# Mutational analysis of an antibody Fv against a bacterial DNA alkylation repair protein

The Fv covered a largely helical surface of a bacterial DNA alkylation repair protein. One side of this surface was polar and rich in basic residues, while the other presented a tyrosine beside a small hydrophobic patch.

Target sequence: MTLDDVLAQLEKAGSAQTRKTYGRHGITSPMFGVSYAVLGKLVKTIKVDQALAEALWATGNHDARILATPVP

Starting Fv: VH: QVQLQQSGAELSKPGASVKMSCKASGYSFIYNYMHWIKQRPGQGLEWIGYIEPYPGFIEYNQNFKDKATLTADKSSSTAYMELSSLTSEDSAVYYCARQDDKLDYWGQGTTLTVSS VL: DIQLTQSPSSLAVSAGDNVTMSCKSSQSLYDSEDNIDYLAWYQQKPGQSPKLLIYWASNRYSGVPDRFTGSGSGTDFTLTISRVQVEDLAIYYCHQGADYSTFGGGTKLEIK

Predicted complex (target, then binder):
């Protein structure tokens, strides 16, 4: 799955409601607004290899960076 | 099968504290919001707050910010709520409820009785 | 600080009747970017935990009979129960998730 394909899925999964909620917790980086609940579902369907992880991190986007990092 | 199993009934004295638990199974506990809701006998539902176990985000209803403390143990998939400085007004059933994009699974409730 | 006002506070109807109850919000629950009204309906039968019926104003939750219908937008919302059955005896709550979380005061439905 390409970087552009993953970013499109993140954008589609984002919401203004989640951006509002996470903004209250002080997140200031750019984001689509994908909750950890939704990211957890995406992690199960998107296999992020090392090259894709580095590309996601380099975007500077909050949701992309979470997807790029291992989470328990 | 999503299940939320809450701890048993509590009997407490005024001024004490109590900590109740909500053990989750059947879904990714750490990625989903866990809400707590109060219902006094014969009364409606009152939202207390939520915790998002990872990354550790917590929000409270202003009416409960000095009353309730929400925590989670990610390794045991268990959410906790501690109520402090108990009064008779704290006697209620307390529910935990899971949210992904909707608040859809509720525990069975924990009954707290604060006796004088 | 969004307030939800439900009406009536209680009603009694005969089995087979159609029932309508109202939830009014002090502020709009509609988000134009998401195109979602963040309003839900819950059913609480005696001695039980609440159960989700309707989310996002009009979407029926999985397993909910089609005689339950949510409608409305913005500040005015309605739950309709067609051909009410004895098992529909419950208190019905609306809930908003647009700004923090709030429950309405409930509408008690009795079957006479």
């Amino acid at each position: 799955m390409t970087l552009d394909d993953v970013l499109a899925q993140l954008e589609k999964a984002g919401s203004a409601q989640t951006r509002k909620t996470y903004g209250r917790h002080g997140i200031t980086s750019p984001m689509f607004g994908v909750s950890y609940a939704v990211l957890g579902k995406l992690v199960k369907t998107i296999k992020v290899d090392q090259a894709l992880a580095e590309a996601l991190w380099a975007t500077g986007n909050h949701d992309a960076r979470i997807l790029a990092t291992p989470v328990p | 099968q999503v299940q939320l199993q809450q701890s048993g009934a509590e009997l407490s004295k005024p001024g004490a504290s109590v900590k109740m638990s909500c053990k989750a199974s059947g879904y990714s506990f750490i990625y989903n919001y866990m809400h707590w809701i109060k219902q006094r006998p014969g009364q409606g539902l009152e939202w207390i707050g939520y915790i998002e176990p990872y990354p550790g985000f917590i929000e409270y209803n202003q009416n409960f910010k000095d009353k309730a403390t929400l925590t989670a143990d990610k390794s045991s998939s268990t959410a906790y709520m501690e109520l402090s400085s108990l009064t008779s007004e704290d006697s209620a059933v307390y529910y935990c409820a899971r949210q992904d994009d909707k608040l859809d699974y509720w525990g069975q409730g924990t009954t707290l009785t604060v006796s004088s | 600080d969004i307030q939800l006002t439900q009406s009536p506070s209680s009603l009694a109807v005969s089995a087979g009747d159609n029932v309508t109850m109202s939830c009014k919000s002090s502020q709009s629950l509609y988000d134009s970017e998401d195109n979602i009204d963040y309003l839900a309906w819950y059913q609480q039968k005696p001695g039980q935990s609440p159960k989700l019926l309707i989310y996002w104003a009009s979407n029926r939750y999985s397993g909910v009979p089609d005689r339950f219908t949510g409608s409305g937008s913005g500040t005015d919302f309605t739950l309709t129960i067609s051909r009410v059955q004895v098992e529909d005896l419950a208190i019905y709550y609306c809930h908003q998730g647009a700004d923090y979380s709030t429950f309405g005061g409930g509408t008690k439905l009795e079957i006479k």

Residues were numbered sequentially along each chain, without an antibody numbering scheme. All structures and effects on binding were computational predictions, and none was measured.

Initially, VL E33, VL D99 and VH E59 formed salt bridges with the basic stretch of target R19, K20 and R24. The first two VH loops lay around target H25 and Y36. Each variant was built on, and compared with, the best design so far, termed the template.

## 1. VH Y54I

Y54I in CDR-H2 left the modelled likelihood of binding about the same. The tyrosine had rested against target Y36 and V71, whereas isoleucine reached only Y36. An aromatic ring therefore seemed dispensable in this setting, but the template was not changed.

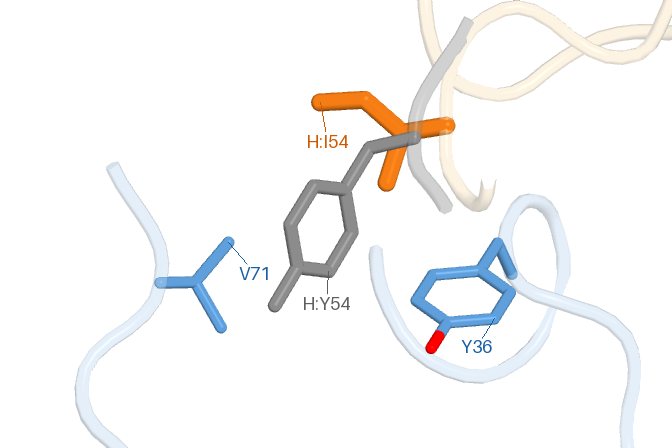
VH Y54I is shown with the old side chain in gray, the new one in orange, and target Y36 and V71 in blue. Each close-up shows one of several predicted models, with close polar atoms joined by dashes; some don't hold up in repeat predictions, and the text doesn't count them.

## 2. VH P55E

With P55E in CDR-H2, the Fv was far more likely to bind, by the model. Proline had simply leaned on target Y36. Glutamate kept that contact and added hydrogen bonds to target Y36 and H62, probably succeeding because a carboxylate can engage polar groups that a proline ring cannot. Nearby, VH Y33 gained contact with target Y36, while VH E52 lost its hydrogen bond to target Y22. This variant became the template.

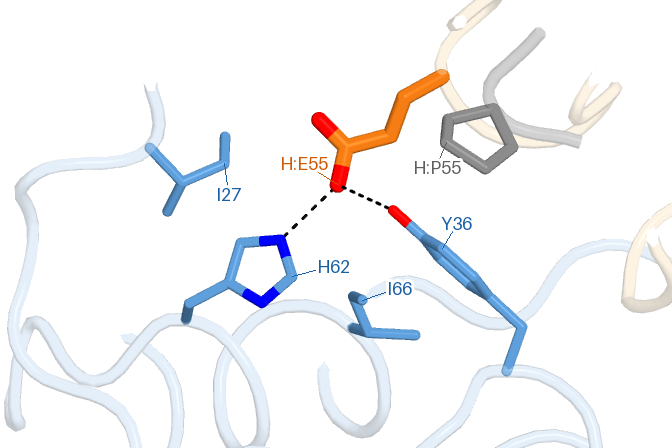
VH P55E is shown with target I27, Y36, H62 and I66.

## 3. VH F57L and VH K102I

Combining F57L in CDR-H2 with K102I in CDR-H3 raised the predicted likelihood of binding. Position 57 stayed against target H25 and traded target I27 for Y36, and VH Y54 gained a hydrogen bond to the target I66 backbone. Position 102 had no stable target contact before or after. The two contributions could not be separated, and both mutations were carried forward.

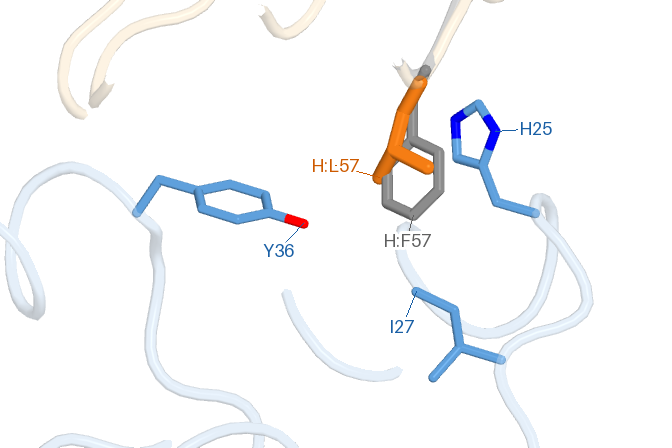
VH F57L is shown beside target H25, I27 and Y36.

## 4. VH Y33H

The model judged the CDR-H1 variant Y33H less likely to bind, and it was dropped. Tyrosine had packed against target Y36, which the smaller, more polar histidine only grazed. VH Y50, Y54 and L57 also lost contacts, suggesting that the tyrosine helped to seat the neighbouring CDR-H2 loop.

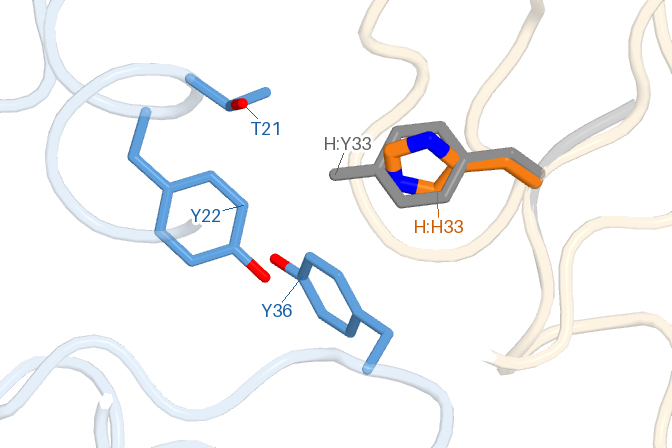
VH Y33H appears with target T21, Y22 and Y36.

## 5. VH D101T

Binding became less likely in the model after D101T in CDR-H3. Aspartate had formed a hydrogen bond with target S35, but threonine found no lasting partner. A salt bridge gained between VH D100 and target K41 apparently did not compensate, and the template kept its aspartate.

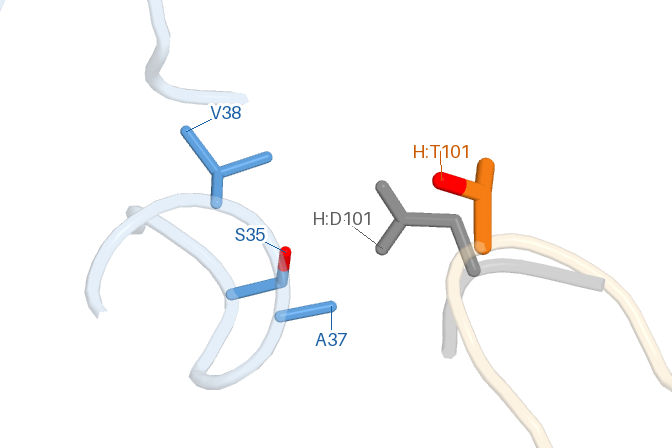
VH D101T is drawn with target S35, A37 and V38.

## 6. VH Y31I and VH L57I

Y31I in CDR-H1, together with L57I in CDR-H2, made predicted binding far less likely. VH Y31 had lain against target Y36 and G40 and hydrogen-bonded to the A37 and V71 backbones. The Fv now adopted a different pose, with VH I31 on target A37 and V38, and VH I57 on target Y22 and H25 but off Y36. Either β-branched side chain may have fitted poorly, and neither was kept.

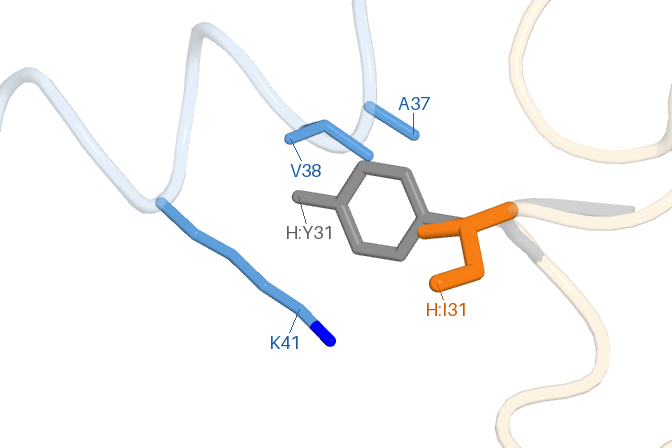
VH Y31I is shown near target A37, V38 and K41, with the old binder laid onto the new pose.

## 7. VH D101F and VL G97Y

The variant carrying D101F in CDR-H3 and G97Y in CDR-L3 was less likely to bind, by the model, and was set aside. Like threonine, phenylalanine at VH 101 lost the hydrogen bond to target S35. VL Y97 preserved the backbone hydrogen bond to target Q17, but neighbouring VL A98 lost its own. Neither new ring gained a stable contact to offset these losses.

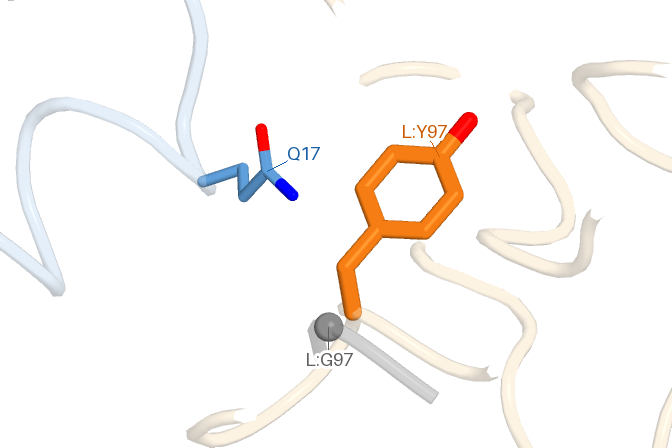
VL G97Y is shown beside target Q17.

## 8. VH Y31H

Y31H lowered the computed likelihood of binding and was not retained. Histidine preserved the contacts with target Y36, A37 and G40, but merely touched V71 where tyrosine had hydrogen-bonded to its backbone. VH Y54 also lost its hydrogen bonds to target T69. The longer reach of tyrosine may have supported this edge of the interface.

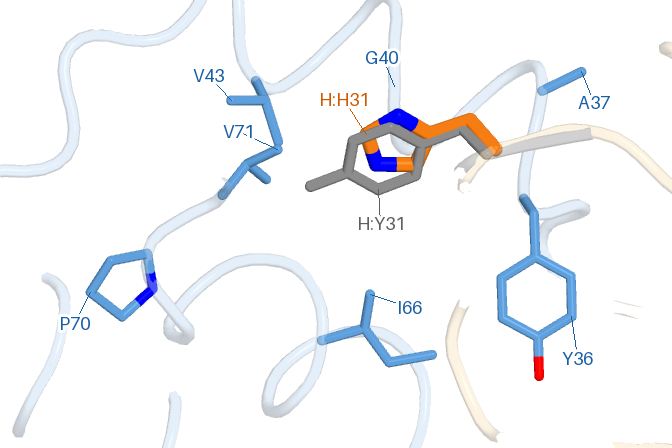
VH Y31H appears among target residues including Y36, A37, G40 and V71.

## 9. VH Y31F and VL Y38V

Pairing Y31F in CDR-H1 with Y38V in CDR-L1 left the Fv much less likely to bind in the model. Phenylalanine kept the ring packing but, having no hydroxyl, lacked the hydrogen bond to target V71, and VH Y54 again lost its bonds to target T69. The smaller valine at VL 38 still met target Q17. The decline could not be assigned to either mutation, and the template stood.

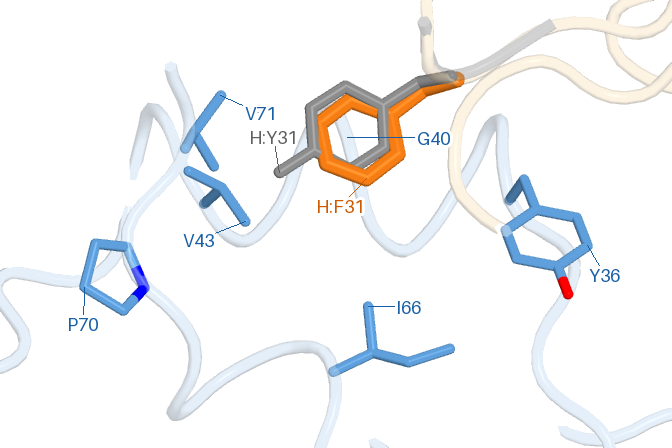
VH Y31F is drawn with target residues including Y36, G40 and V71.

## 10. VH I58N and VL E33W

Predicted binding was far less likely with I58N in CDR-H2 and E33W in CDR-L1, so both were discarded. VH N58 gained a backbone hydrogen bond to target H25. Tryptophan lay against target R19 and F32 but gave up the salt bridge to R19. The pose shifted, and VH Y31 lost its backbone bond to target A37. Lost charge pairing or added bulk may have contributed.

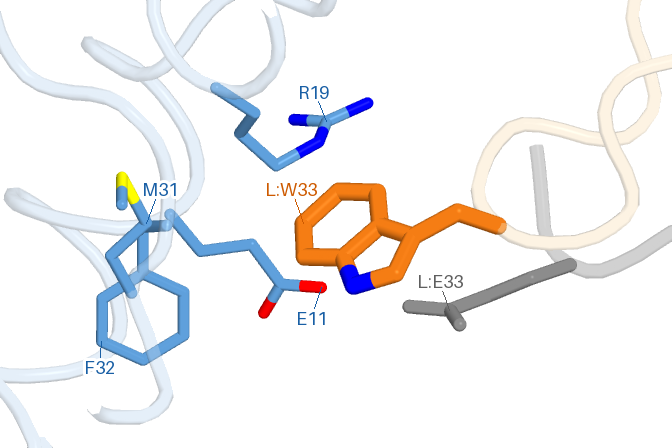
VL E33W is shown with target E11, R19, M31 and F32, with the old binder superimposed on the new pose.

## 11. VH I58Y

On its own, I58Y made the Fv less likely to bind, by the model, and was not adopted. Both side chains only brushed target H25, so direct contacts did not explain the result. The effect may have been indirect, since VH Y50 lost its packing against target H25 and VH Y54 its hydrogen bond to target I66.

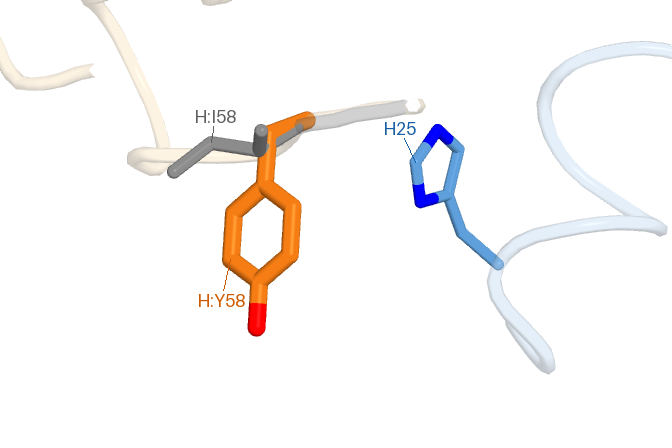
VH I58Y is shown near target H25.

## 12. VH Y33F

The modelled likelihood of binding fell sharply with Y33F. Although only a hydroxyl was removed, the ring switched from target Y36 to T21, and VH Y54 and L57 lost contacts as they had with Y33H. The hydroxyl had no identified hydrogen bond to the target, but may have helped to orient the ring. Tyrosine stayed in the template.

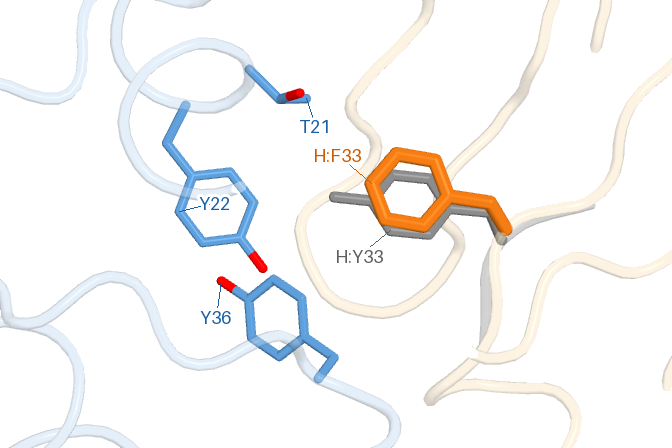
VH Y33F appears with target T21, Y22 and Y36.

## 13. VH Y54L and VH L57F

Y54L and the reversion L57F, both in CDR-H2, gave an Fv that the model found more likely to bind. VH L54 stayed against target Y36 and I66 but gave up contact with V71 and the hydrogen bonds to I66 and T69. VH F57 returned to target I27, while VH Y33 and E55 gained packing against target H25 and H62, respectively. A closer fit plausibly outweighed the lost bonds, although neither mutation was isolated. This variant became the template.

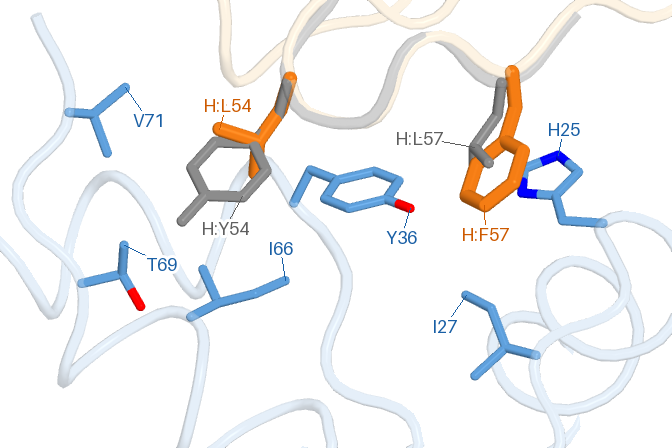
VH Y54L and L57F are shown with target H25, I27, Y36, I66, T69 and V71.

## 14. VH L54Y and VL N35D

Restoring tyrosine through L54Y, alongside N35D in CDR-L1, reduced the predicted likelihood of binding. Tyrosine regained target V71, but the packing just acquired by VH Y33 and E55 disappeared. VL 35 made no stable target contact in either form. This was consistent with leucine fitting better, though an effect of the added VL charge could not be excluded. The template was unchanged.

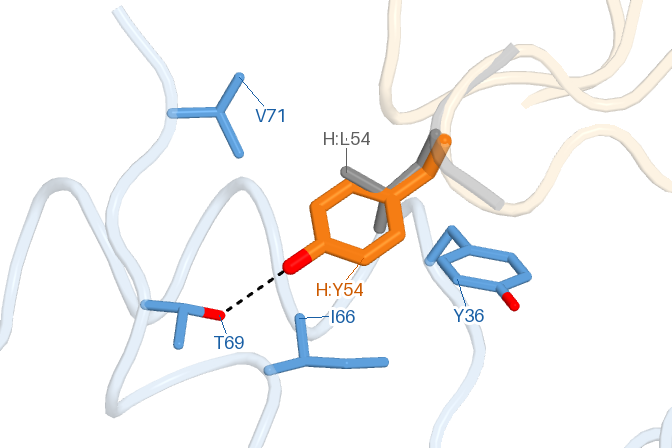
VH L54Y is drawn with target Y36, I66, T69 and V71.

## 15. VH Y31D and VH Y50S

By the model, Y31D in CDR-H1 with Y50S in CDR-H2 was much less likely to bind, and neither was kept. Aspartate formed a salt bridge with target K41 in place of the contacts with Y36, A37 and G40. Serine lost both the hydrogen bond and the packing at target H25. The pose shifted, perhaps because small polar residues could not fill the space left by two rings.

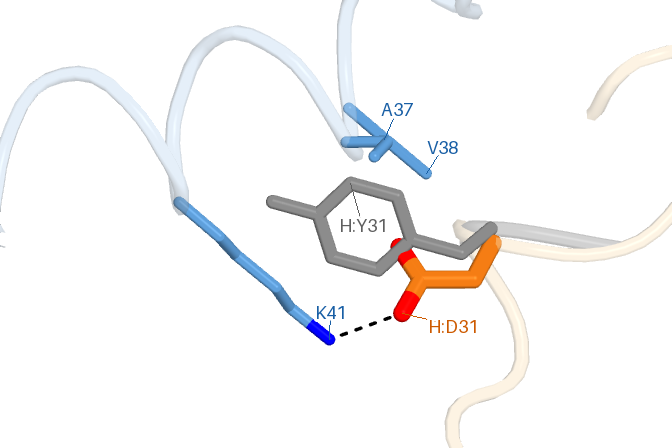
VH Y31D is shown near target A37, V38 and K41, with the old binder overlaid on the new pose.

## 16. VH E55K and VL D99T

E55K in CDR-H2 and D99T in CDR-L3 together made binding less likely in the model. Lysine still touched target Y36 but lost the hydrogen bonds to Y36 and H62, and threonine lost the salt bridges to target K20 and R24. Both carboxylates appeared well matched to their partners and were retained, although their separate contributions were unresolved here.

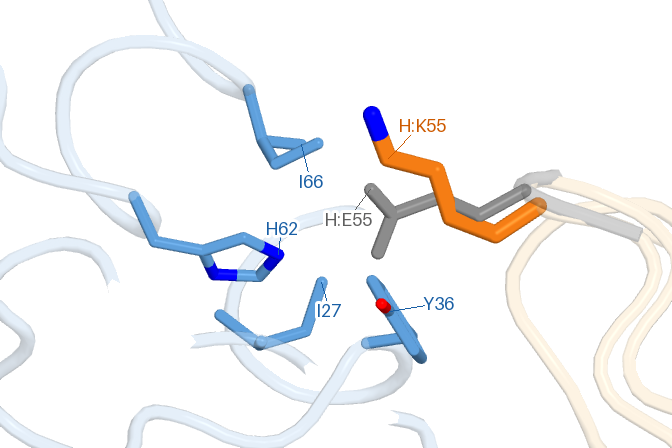
VH E55K appears with target I27, Y36, H62 and I66.

## 17. VH E52N and VL A98I

A lower computed likelihood of binding followed E52N in CDR-H2 and A98I in CDR-L3. Asparagine lost the contact with target Y36. The backbone hydrogen bonds from VL 98 to target Q17 and K20 disappeared, as did that from VL G97 to target Q17. The bulkier isoleucine may have held the loop away from the helix, but either mutation could have mattered. Both were dropped.

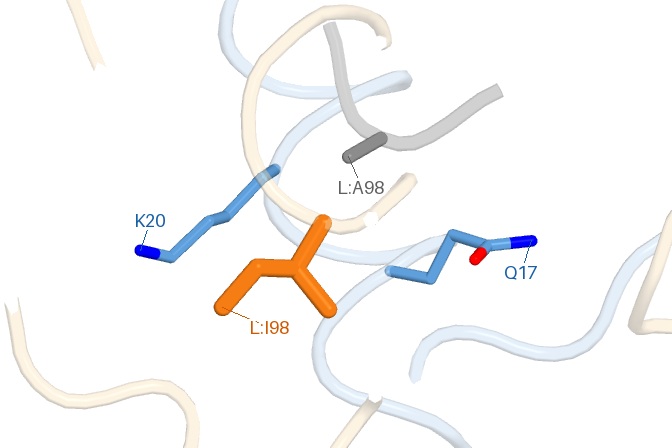
VL A98I is shown beside target Q17 and K20.

## 18. VH Y33V and VH F57M

With Y33V in CDR-H1 and F57M in CDR-H2, the Fv was less likely to bind, by the model, and the template was kept. Valine reached neither target H25 nor Y36. Methionine stayed on target H25 but exchanged I27 for Y22 and Y36. VH E55 lost its hydrogen bonds, suggesting that one or both rings had helped to position it.

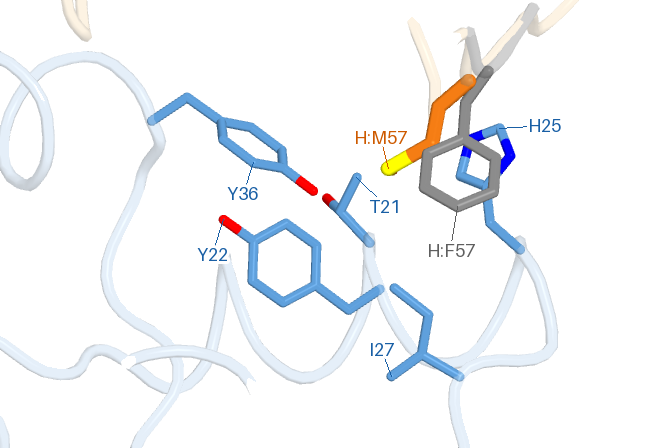
VH F57M is drawn with target T21, Y22, H25, I27 and Y36.

## The resulting design and the preferences of the target

Variant 13 was the best design overall. It carried VH Y54L, P55E and K102I, had a confidently predicted interface, and was far more likely to bind than the starting Fv, by the model.

Final Fv: VH: QVQLQQSGAELSKPGASVKMSCKASGYSFIYNYMHWIKQRPGQGLEWIGYIEPLEGFIEYNQNFKDKATLTADKSSSTAYMELSSLTSEDSAVYYCARQDDILDYWGQGTTLTVSS VL: DIQLTQSPSSLAVSAGDNVTMSCKSSQSLYDSEDNIDYLAWYQQKPGQSPKLLIYWASNRYSGVPDRFTGSGSGTDFTLTISRVQVEDLAIYYCHQGADYSTFGGGTKLEIK

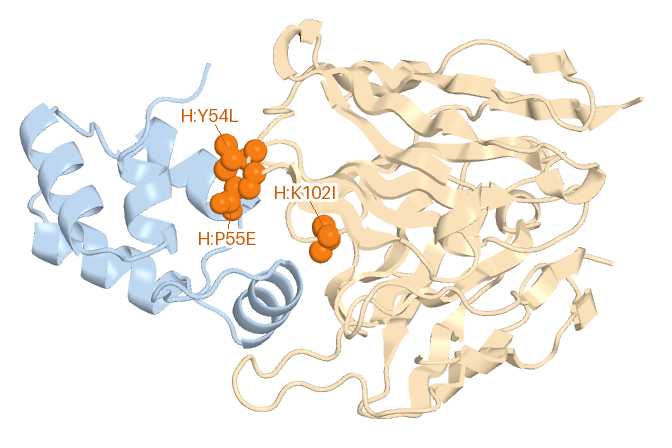
The final complex is shown with the target in pale blue, the binder in pale orange, and side chains that differ from the start as orange spheres.

The predictions favored a VH surface built around target Y36 and H25. The clearest gain came from glutamate at VH 55, hydrogen-bonded to target Y36 and H62. Single mutations supported tyrosine at VH 31 and 33, and aspartate at VH 101 opposite target S35. Tyrosine at VH 50, leucine at VH 54 and phenylalanine at VH 57 covered target H25, I66 and I27, respectively, although their support came from paired mutations. VH I102 had no evident interface role.

Along the basic helix, the predictions favored designs that kept acidic residues at VL 33 and 99, facing target R19, K20 and R24. These designs also kept small residues at VL 97 and 98, whose backbones bonded to target Q17. This evidence likewise rested on paired mutations.

The predictions disfavored replacing the CDR-H1 tyrosines, even with similar rings, removing carboxylates that had polar partners, and adding bulk at VH 58 or the tip of CDR-L3. A new salt bridge to target K41 never made up for contacts lost elsewhere.